Researcher: The feature that stands out on this target, a DUF1249 domain-containing protein from Xanthomonadales, is an arginine on a helix that carries several more. Here are the chains.

Target: MYLTAREISALLPGRFSMLMGLQAESFHRLERLFALRMRAPGIYMSDVGDGMNVHLDLRERHAYTLELELTYAFHDPDTGRRAPEAQIRMYTDAHLAEALHCHPGRGRWDVLNLRAPPPLILRHRLRMASFLSRWLEFLDAHGHAPQTLVAVPAHDPEPLRA

Starting binder: RPYFVDIPFPDDDDYEGFMLFVQDGKLTVIGSSSDDDYTVEEGDDSVTITFPEQNITVTITAEIADGDSITVIDYTVVVNQ

In silico complex, binder last:
Amino acid sequence: MYLTAREISALLPGRFSMLMGLQAESFHRLERLFALRMRAPGIYMSDVGDGMNVHLDLRERHAYTLELELTYAFHDPDTGRRAPEAQIRMYTDAHLAEALHCHPGRGRWDVLNLRAPPPLILRHRLRMASFLSRWLEFLDAHGHAPQTLVAVPAHDPEPLRA
Amino acid sequence: RPYFVDIPFPDDDDYEGFMLFVQDGKLTVIGSSSDDDYTVEEGDDSVTITFPEQNITVTITAEIADGDSITVIDYTVVVNQ
């Protein structure tokens, strides 16, 4: 079996530590951006006037975890799906945010086969964590903050159209 | 608004995903890879990303319309041997 240079890099000893660092940084960034500990489950939207409103679905709150989805509410006209999207689990006791599913847009590689070799699994997790980290940094730099995130009324939804 | 492209790498079954923005008339790119050293050179309507360990250069070019919208996205992938 031959590995690409990228696959070989995923075998380096520091890659697991890099993943943990990204997950810790993303946890901190999410708390700073959205103050999620204080919020009830539901749909939220953040508008900073740049035409790229961010939507956050706080789906579940458990004793030590939060389950949430982050997206821009743009429809991809070819697939009808929103993009980008991130499905995130925050571990509030460990201060880690894991990107369970995160990709920048249309892609065939947004779901990993659980039978894949360990170096490919780690590379996939690093890609998801890296994109989430960069996306959250972008949101922070553009003025998203707890005061810009507002609840969306559930009984009066807008059509899914950008 | 954000735009997206998946770019297949030569010799690889995988894709590098890129999220594209226009900021102040300039193309900005956020890639999904963080496990490789790479450099980024940003122009007004293009971005050049170099992956030195793989000897790969990716160039993404956009036609940018009024209102910072992208009307065309094109790319090249070059293996530098």
């Amino acid at each position: 079996m031959y590995l690409t240079a990228r696959e070989i890099s995923a075998l380096l000893p520091g890659r697991f530590s890099m993943l943990m660092g990204l997950q810790a940084e993303s946890f901190h960034r999410l708390e700073r951006l959205f103050a999620l500990r204080m919020r009830a489950p539901g749909i939220y939207m953040s508008d900073v006037g740049d035409g790229m409103n961010v939507h956050l679905d706080l789906r579940e709150r458990h004793a030590y975890t939060l389950e949430l989805e982050l997206t821009y509410a743009f429809h991809d006209p070819d697939t009808g799906r929103r993009a980008p999207e991130a499905q995130i689990r925050m571990y509030t006791d460990a201060h880690l945010a894991e990107a369970l599913h995160c990709h920048p847009g249309r892609g065939r590689w947004d779901v990993l086969n659980l039978r894949a070799p360990p170096p490919l699994i780690l590379r996939h997790r690093l890609r998801m964590a890296s994109f989430l980290s960069r996306w959250l940094e972008f949101l922070d730099a553009h003025g998203h903050a707890p005061q810009t995130l507002v609840a969306v009324p559930a009984h009066d939804p807008e059509p899914l159209r950008a | 608004r954000p735009y997206f492209v998946d770019i297949p790498f030569p010799d690889d079954d995988d894709y590098e995903g890129f999220m594209l923005f226009v900021q102040d008339g300039k193309l900005t790119v956020i890639g999904s890879s963080s496990d490789d050293d790479y450099t980024v050179e940003e122009g007004d309507d293009s971005v050049t990303i170099t992956f030195p360990e793989q000897n790969i250069t990716v160039t993404i070019t956009a036609e940018i319309a009024d209102g910072d919208s992208i009307t065309v996205i094109d790319y090249t992938v070059v293996v530098n041997q």

That residue is the target's Arg127, with Arg123 and Arg134 on the same helix and Phe131 and Trp135 among them. What do we know of the starting binder?

Modeller: Only that the model can't place it on the target with confidence. Structures and binding effects alike are computed here; none of them is a laboratory result.

Researcher: Take Asp12 to Glu, in a binder loop. What does this design do?

Modeller: Predicted affinity holds level, and the starting binder remains the running best. The swap keeps the negative charge and adds a little length. With no reliable pose before or after, there are no contacts to interpret.

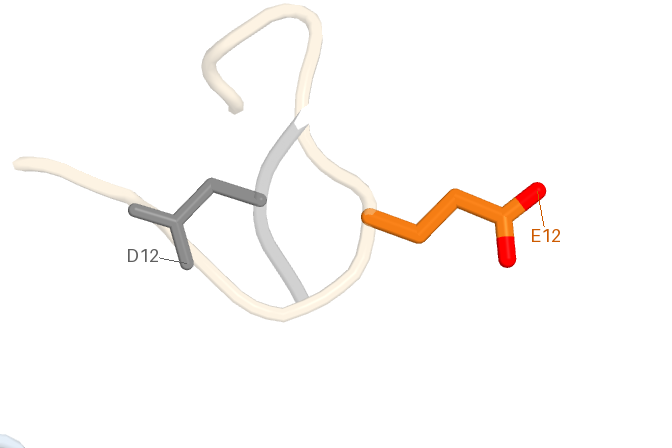
Close-up of Asp12 to Glu, old side chain gray and new one orange, with the old binder laid onto the new pose; target residues would be blue, but none is close enough to be drawn. Throughout, dashed lines are the polar contacts of just the one model drawn; the text counts only contacts that most of the models share.

Researcher: The next design combines three swaps in binder strands: Phe4 to Asp, Ser32 to Asp and Phe51 to Met.

Modeller: Predicted binding is weaker, so the running best stays. Two swaps add negative charge and the third replaces an aromatic ring with a flexible chain. The complex is still not placed, so the fall can't be assigned to any of them.

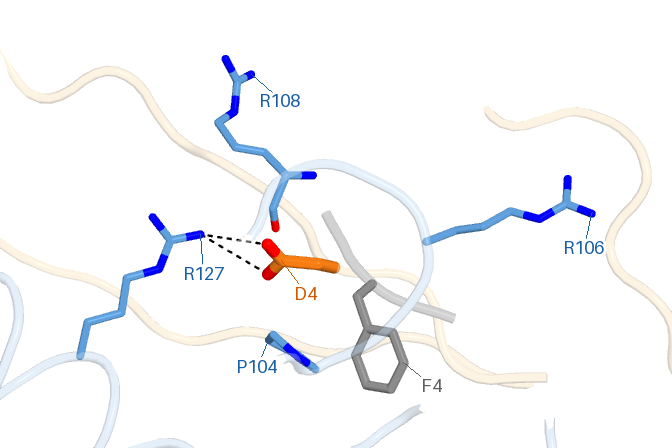
Close-up of Phe4 to Asp, the old binder laid onto the new pose, with target residues Pro104, Arg106, Arg108 and Arg127.

Researcher: What of Gly31 to Asp, in strand 3, with Asp35 to Gln, in the loop that follows?

Modeller: Again predicted affinity falls, and the design is set aside. One swap adds a negative charge and the other removes one. Without a dependable pose, the contacts can't say which matters.

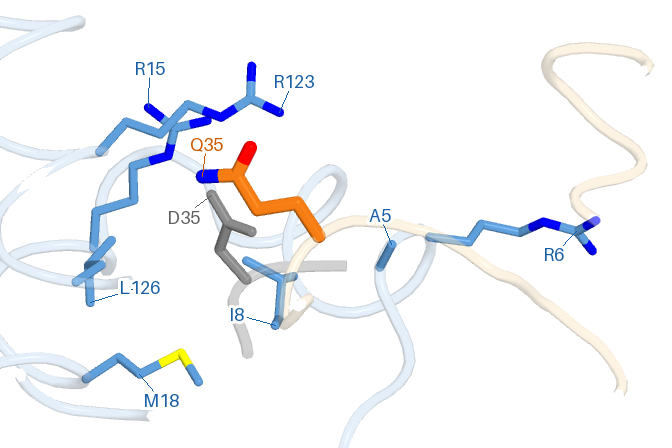
Close-up of Asp35 to Gln, with target residues Arg6, Arg15, Met18 and Arg123 among those drawn.

Researcher: Now Asp12 to Asn in the loop, together with Phe51 to Tyr in strand 5.

Modeller: No real change in predicted binding; the starting binder is kept. Asn loses the charge at 12, while Tyr keeps the ring at 51. Neither residue has a confident contact.

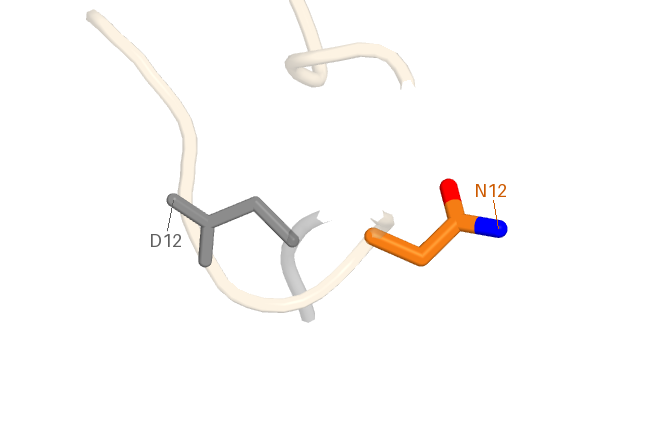
Close-up of Asp12 to Asn, the old binder laid onto the new pose, with no target residue close enough to be drawn.

Researcher: Asp24 to Asn in a loop, and Thr28 to Arg in strand 3?

Modeller: Predicted binding is far stronger, and this becomes the running best. The binder now has a confident pose, yet neither Asn24 nor Arg28 holds a steady contact in it. The contacts don't explain the gain, and the two swaps aren't separated.

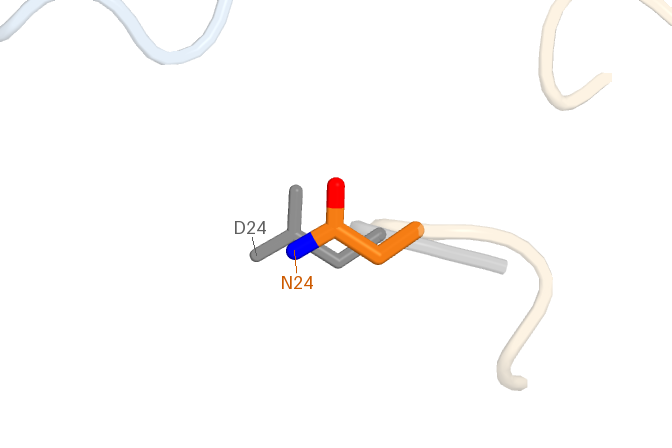
Close-up of Asp24 to Asn, the old binder laid onto the new pose, with no target residue close enough to be drawn.

Researcher: On that design, try Arg1 to Tyr at the start of the chain and Phe4 to Asp in strand 1.

Modeller: Predicted affinity falls, so both are dropped. Arg1 rests on the target's Phe74; Tyr1 reaches more, including His75, Ala83 and Arg106. Phe4 lies against Ala83, Pro84, Pro104 and Gly105, of which Asp4 keeps only Pro104, while pairing backbone to backbone with Arg106. The pose also moves, losing the salt bridges from Glu16 to Arg127 and from Asp35 to Arg15. Those lost charge pairs probably outweigh Tyr1's new contacts.

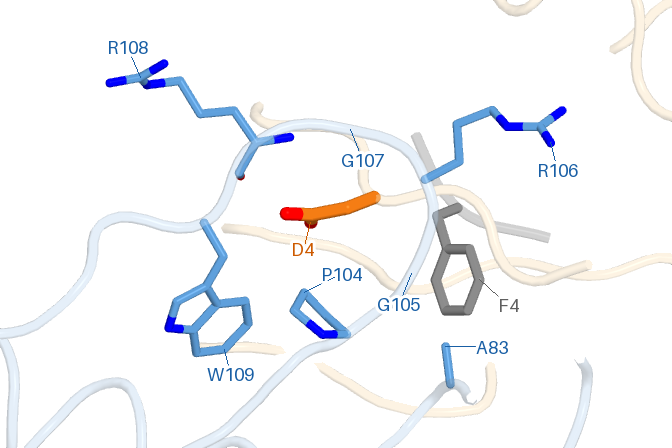
Close-up of Phe4 to Asp, with target residues Ala83, Pro104, Gly105 and Arg106 among those drawn.

Researcher: Asp6 to Pro, in strand 1, and Asp14 to Lys, in a loop?

Modeller: Much weaker predicted binding, and the confident pose is gone. In the running best, which stands, Asp6's side chain hydrogen-bonds the backbone of Gly107, and Asp14 forms salt bridges with Arg123 and Arg127. Lys14 would bring positive charge to those arginines, a likely source of repulsion, but Pro6 may be as much to blame.

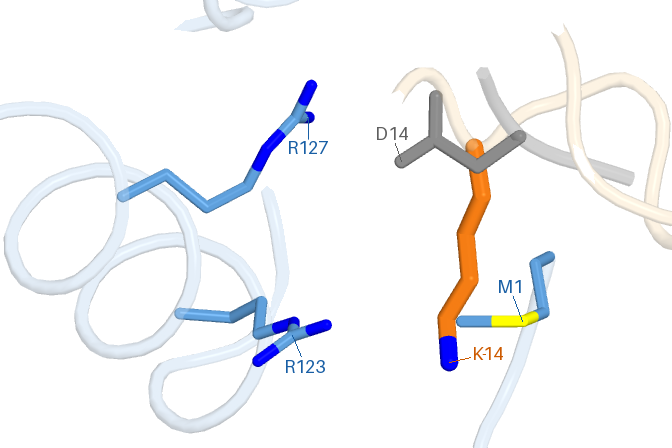
Close-up of Asp14 to Lys, with target residues Met1, Arg123 and Arg127.

Researcher: A triple swap in the loops: Asp14 to Glu, Asp36 to Lys and Tyr38 to Gln.

Modeller: Predicted affinity falls steeply, and the running best is unchanged. There, Asp14 pairs with Arg123 and Arg127, Asp36 hydrogen-bonds Arg134 through its backbone, and Tyr38 both hydrogen-bonds Arg134 and lies against it. None of this survives with confidence. Glu14 keeps its charge, so charge loss there can't be the reason; Lys36 and Gln38 remain suspects, unseparated.

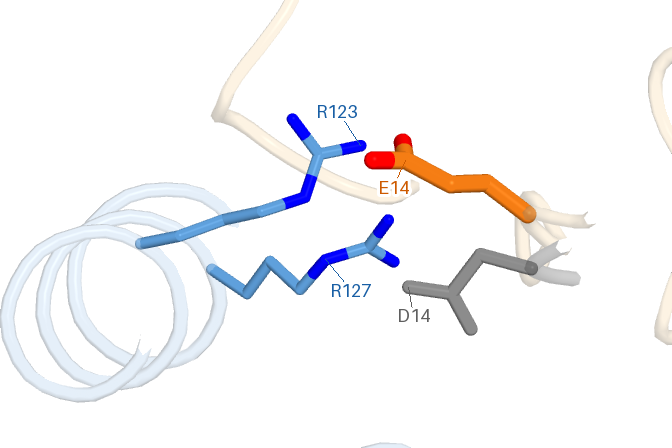
Close-up of Asp14 to Glu, the variant laid onto the earlier design's pose, with target residues Arg123 and Arg127.

Researcher: A single swap next, Phe4 to Tyr in strand 1.

Modeller: This one is stronger in predicted binding and becomes the running best. The effect belongs to Tyr4 alone, but the contacts don't account for it: Phe4 touches Ala83, Pro84, Pro104 and Gly105, whereas Tyr4 keeps only Pro104.

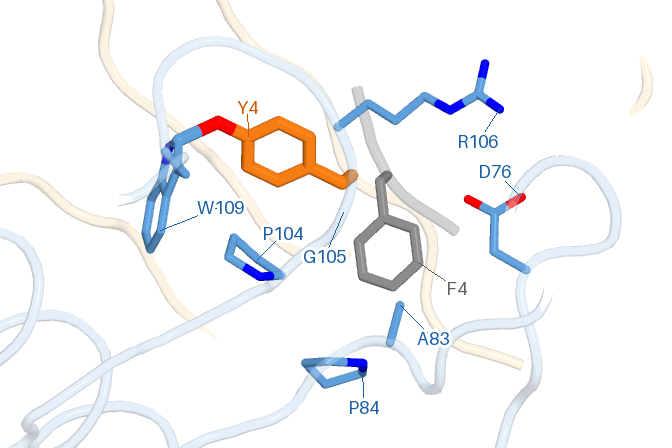
Close-up of Phe4 to Tyr, with target residues Ala83, Pro84, Pro104 and Gly105 among those drawn.

Researcher: Two tryptophans: Gly31 to Trp in strand 3 and Ser33 to Trp in the loop after it.

Modeller: Predicted binding is far weaker, with no trustworthy pose, and the swaps are discarded. Before them, Gly31 only grazes Arg134 and Ser33 hydrogen-bonds Arg127. Two such large side chains are probably too bulky here, though the pair doesn't show which does the harm.

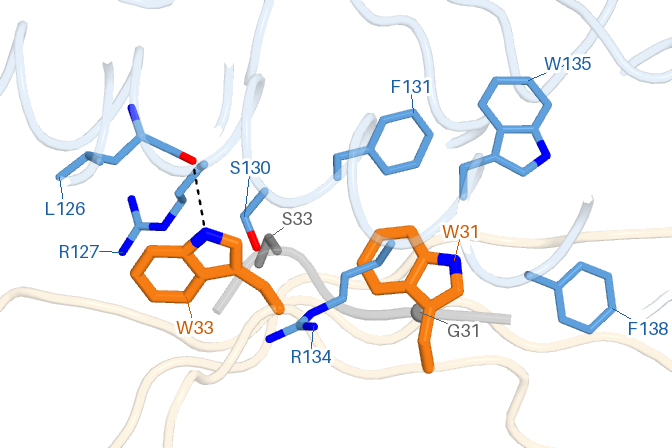
Close-up of Gly31 to Trp and Ser33 to Trp, with target residues Arg127, Phe131, Arg134 and Trp135 among those drawn.

Researcher: Then Asp12 to Glu again, this time with Gly31 to Ala.

Modeller: Predicted affinity rises, and the design is carried forward as the running best. Ala31 settles against Phe131, Arg134 and Trp135, where Gly31 had only a slight touch on Arg134. Residue 12 has no steady contact either way. The small nonpolar methyl group plausibly helps, though Ala31 isn't tested alone.

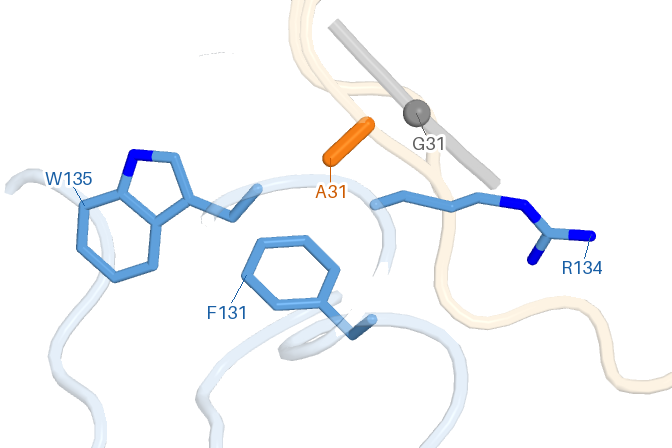
Close-up of Gly31 to Ala, with target residues Phe131, Arg134 and Trp135.

Researcher: Pro2 to Leu near the start of the chain, with Tyr4 back to Phe?

Modeller: A large fall in predicted binding; the confident pose disappears and the running best holds. In it, Pro2 lies against Met52, Tyr72 and Phe74, and Tyr4 against Pro104. Leu2 is also nonpolar, so lost greasiness doesn't explain the result, and the two swaps can't be told apart.

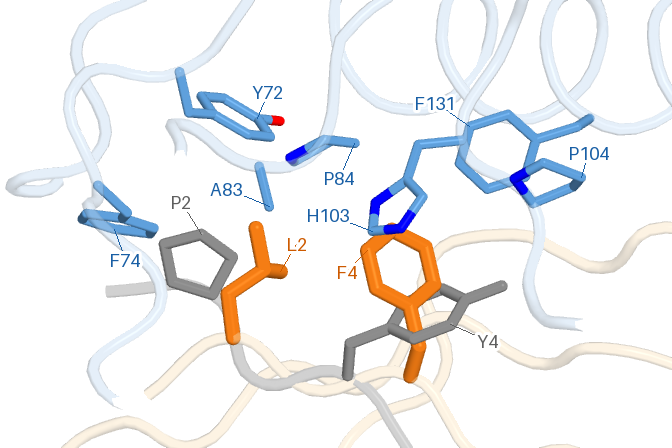
Close-up of Pro2 to Leu and Tyr4 to Phe, with target residues Tyr72, Phe74, Pro84 and Pro104 among those drawn.

Researcher: Arg1 to Gly, Gly17 to Thr in strand 2, and Gln81 to Asn at the chain's end.

Modeller: Stronger predicted binding makes this the running best. Gly1 gives up Arg1's contact with Phe74, Thr17 gains one with Pro104, and residue 81 has no steady contact before or after. Elsewhere Asp14 regains a salt bridge with Arg123, while Phe21 loses Phe138. Thr17's added contact may help, but no single swap earns the credit.

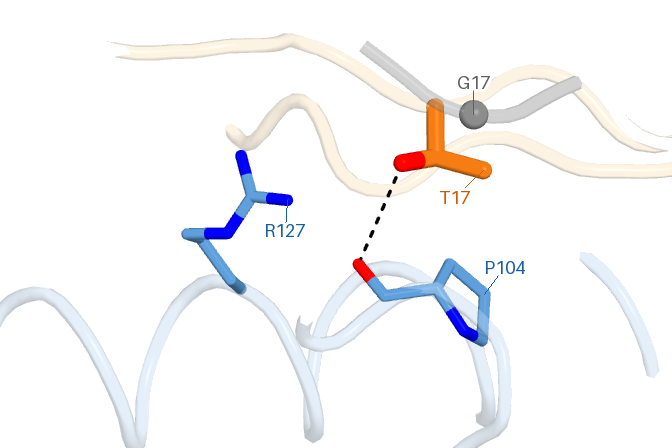
Close-up of Gly17 to Thr, with target residues Pro104 and Arg127.

Researcher: Gln23 to Met in strand 2, Ala31 to Asp in strand 3 and Ser34 to Thr in the loop?

Modeller: Predicted affinity drops sharply, leaving the running best in place. Gln23's side chain hydrogen-bonds the backbone of Asp50; Met23 instead lies against Asp50, Met52, Phe138 and His142. Asp31 retains just a light touch on Phe131, and residue 34 loses its backbone hydrogen bond to Arg134. The pose shifts, and Tyr4 loses its hydrogen bond to Glu85. A charged Asp31 probably suits the Phe131 and Trp135 surface poorly, but the effects are mixed.

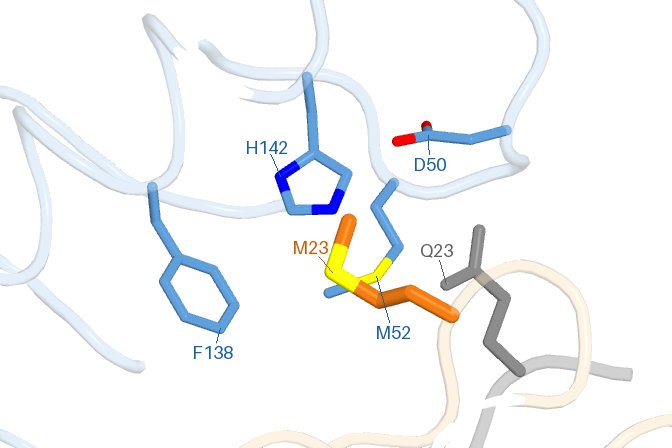
Close-up of Gln23 to Met, with target residues Asp50, Met52, Phe138 and His142.

Researcher: What if Tyr4 goes to Phe and Thr17 to Gly, both in strands?

Modeller: Far weaker, by prediction, and not kept. Tyr4 hydrogen-bonds Glu85 and touches His103 and Pro104; Phe4 has no hydroxyl to make that bond and sits on Pro104 and Gly105. Gly17 loses Thr17's contact with Pro104. The pose moves, and Arg28 loses its hydrogen bond to His142. The missing hydroxyl is a plausible part of the cause, not a proven one.

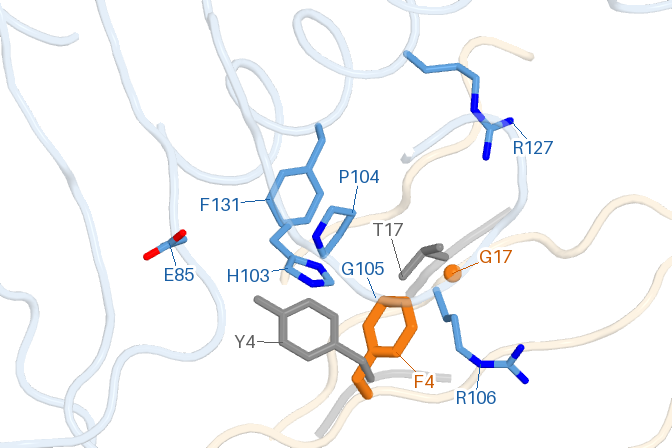
Close-up of Tyr4 to Phe and Thr17 to Gly, with target residues Glu85, His103, Pro104 and Gly105 among those drawn.

Researcher: Tyr4 to Lys, then, with Asp13 to Trp in a loop.

Modeller: Here too predicted binding is far weaker, so the running best stays. Lys4 trades Glu85 and His103 for Gly105 and a hydrogen bond to the backbone of Arg106. Asp13's faint contacts with the target's Thr4 and Arg108 vanish with Trp13. Lys4 adds positive charge near Arg106, a likely penalty, though the shifted pose and the second swap cloud the matter.

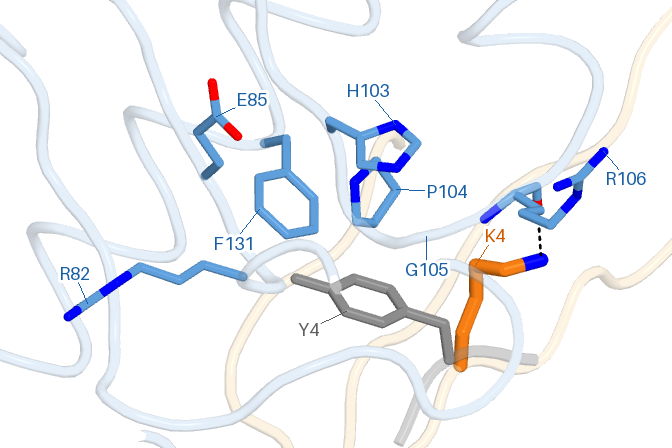
Close-up of Tyr4 to Lys, with target residues Arg82, Glu85, Pro104 and Arg106 among those drawn.

Researcher: Ile30 to Leu in strand 3, with Asp35 to Asn and Tyr38 to Lys in the loop?

Modeller: The predicted loss is large, the pose is no longer confident, and the design is rejected. Beforehand, Ile30 lies on Phe138, Asp35 forms a salt bridge with Arg15 and touches Met18, and Tyr38 covers Arg134. Uncharged Asn35 can't make that salt bridge, which probably contributes; the share of each swap is unknown.

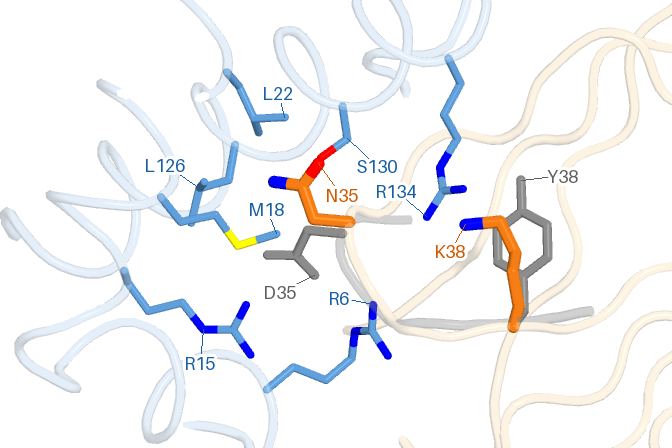
Close-up of Asp35 to Asn and Tyr38 to Lys, the variant laid onto the earlier design's pose, with target residues Arg15, Met18 and Arg134 among those drawn.

Researcher: And Gln23 to Ser in strand 2, by itself?

Modeller: Predicted affinity falls a long way, and the running best is retained. Ser23 merely grazes Asp50, losing Gln23's hydrogen bond to its backbone. The pose shifts: Glu12 gains a salt bridge with Arg6, but Tyr4 loses Glu85. Ser is probably too short to do Gln's job, and here no other swap shares the blame.

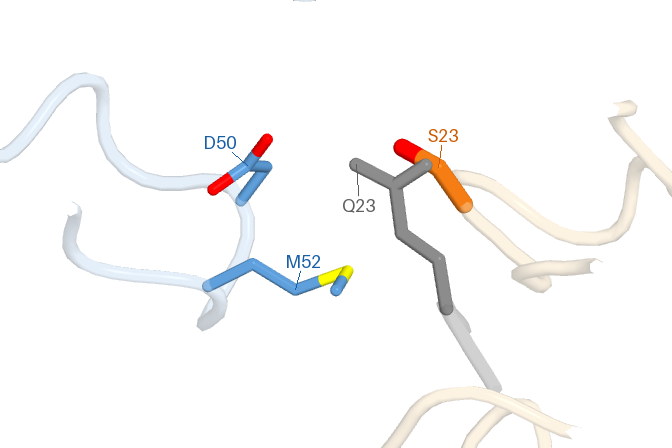
Close-up of Gln23 to Ser, with target residues Asp50 and Met52.

Researcher: Which design is the overall best?

Modeller: The one with Gly1, Thr17 and Asn81, which also carries Tyr4, Glu12, Asn24, Arg28 and Ala31. Its predicted binding is far stronger than the starting binder's, and its modelled pose is confident.

Final binder: GPYYVDIPFPDEDDYETFMLFVQNGKLRVIASSSDDDYTVEEGDDSVTITFPEQNITVTITAEIADGDSITVIDYTVVVNN

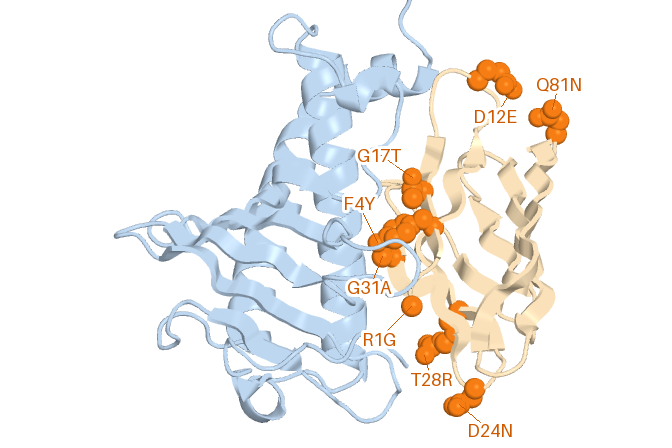
The whole final complex, target pale blue and binder pale orange, with the side chains that differ from the start as orange spheres.

Researcher: So what does this target want from a binder?

Modeller: The predictions favor acids facing its arginines: Asp14 toward Arg123, Glu16 toward Arg6, Arg123 and Arg127, Asp35 toward Arg15, and Asp36 toward Arg6. Lys at 14 or 36, and Gln or Asn at 35, appear only in weaker designs, always alongside other swaps. Positive charge isn't barred everywhere, since Arg28 hydrogen-bonds His142 in the final model.

Position 4 favors Tyr, which beats Phe in a direct swap and ends up bonded to Glu85; Asp and Lys there occur only in weaker combinations. Position 23 wants Gln, long and polar, to reach Asp50's backbone. Ser alone is costly, and Met fares badly in company.

At 31, small, nonpolar Ala looks best beside Phe131 and Trp135; avoid Asp or Trp, with the caution that neither is tested alone. Pro2 on Tyr72, Thr17 on Pro104, Ile30 on Phe138 and Tyr38 on Arg134 look worth keeping, though their replacements are tested only in groups. Position 12 seems tolerant, at least in the unplaced starting binder.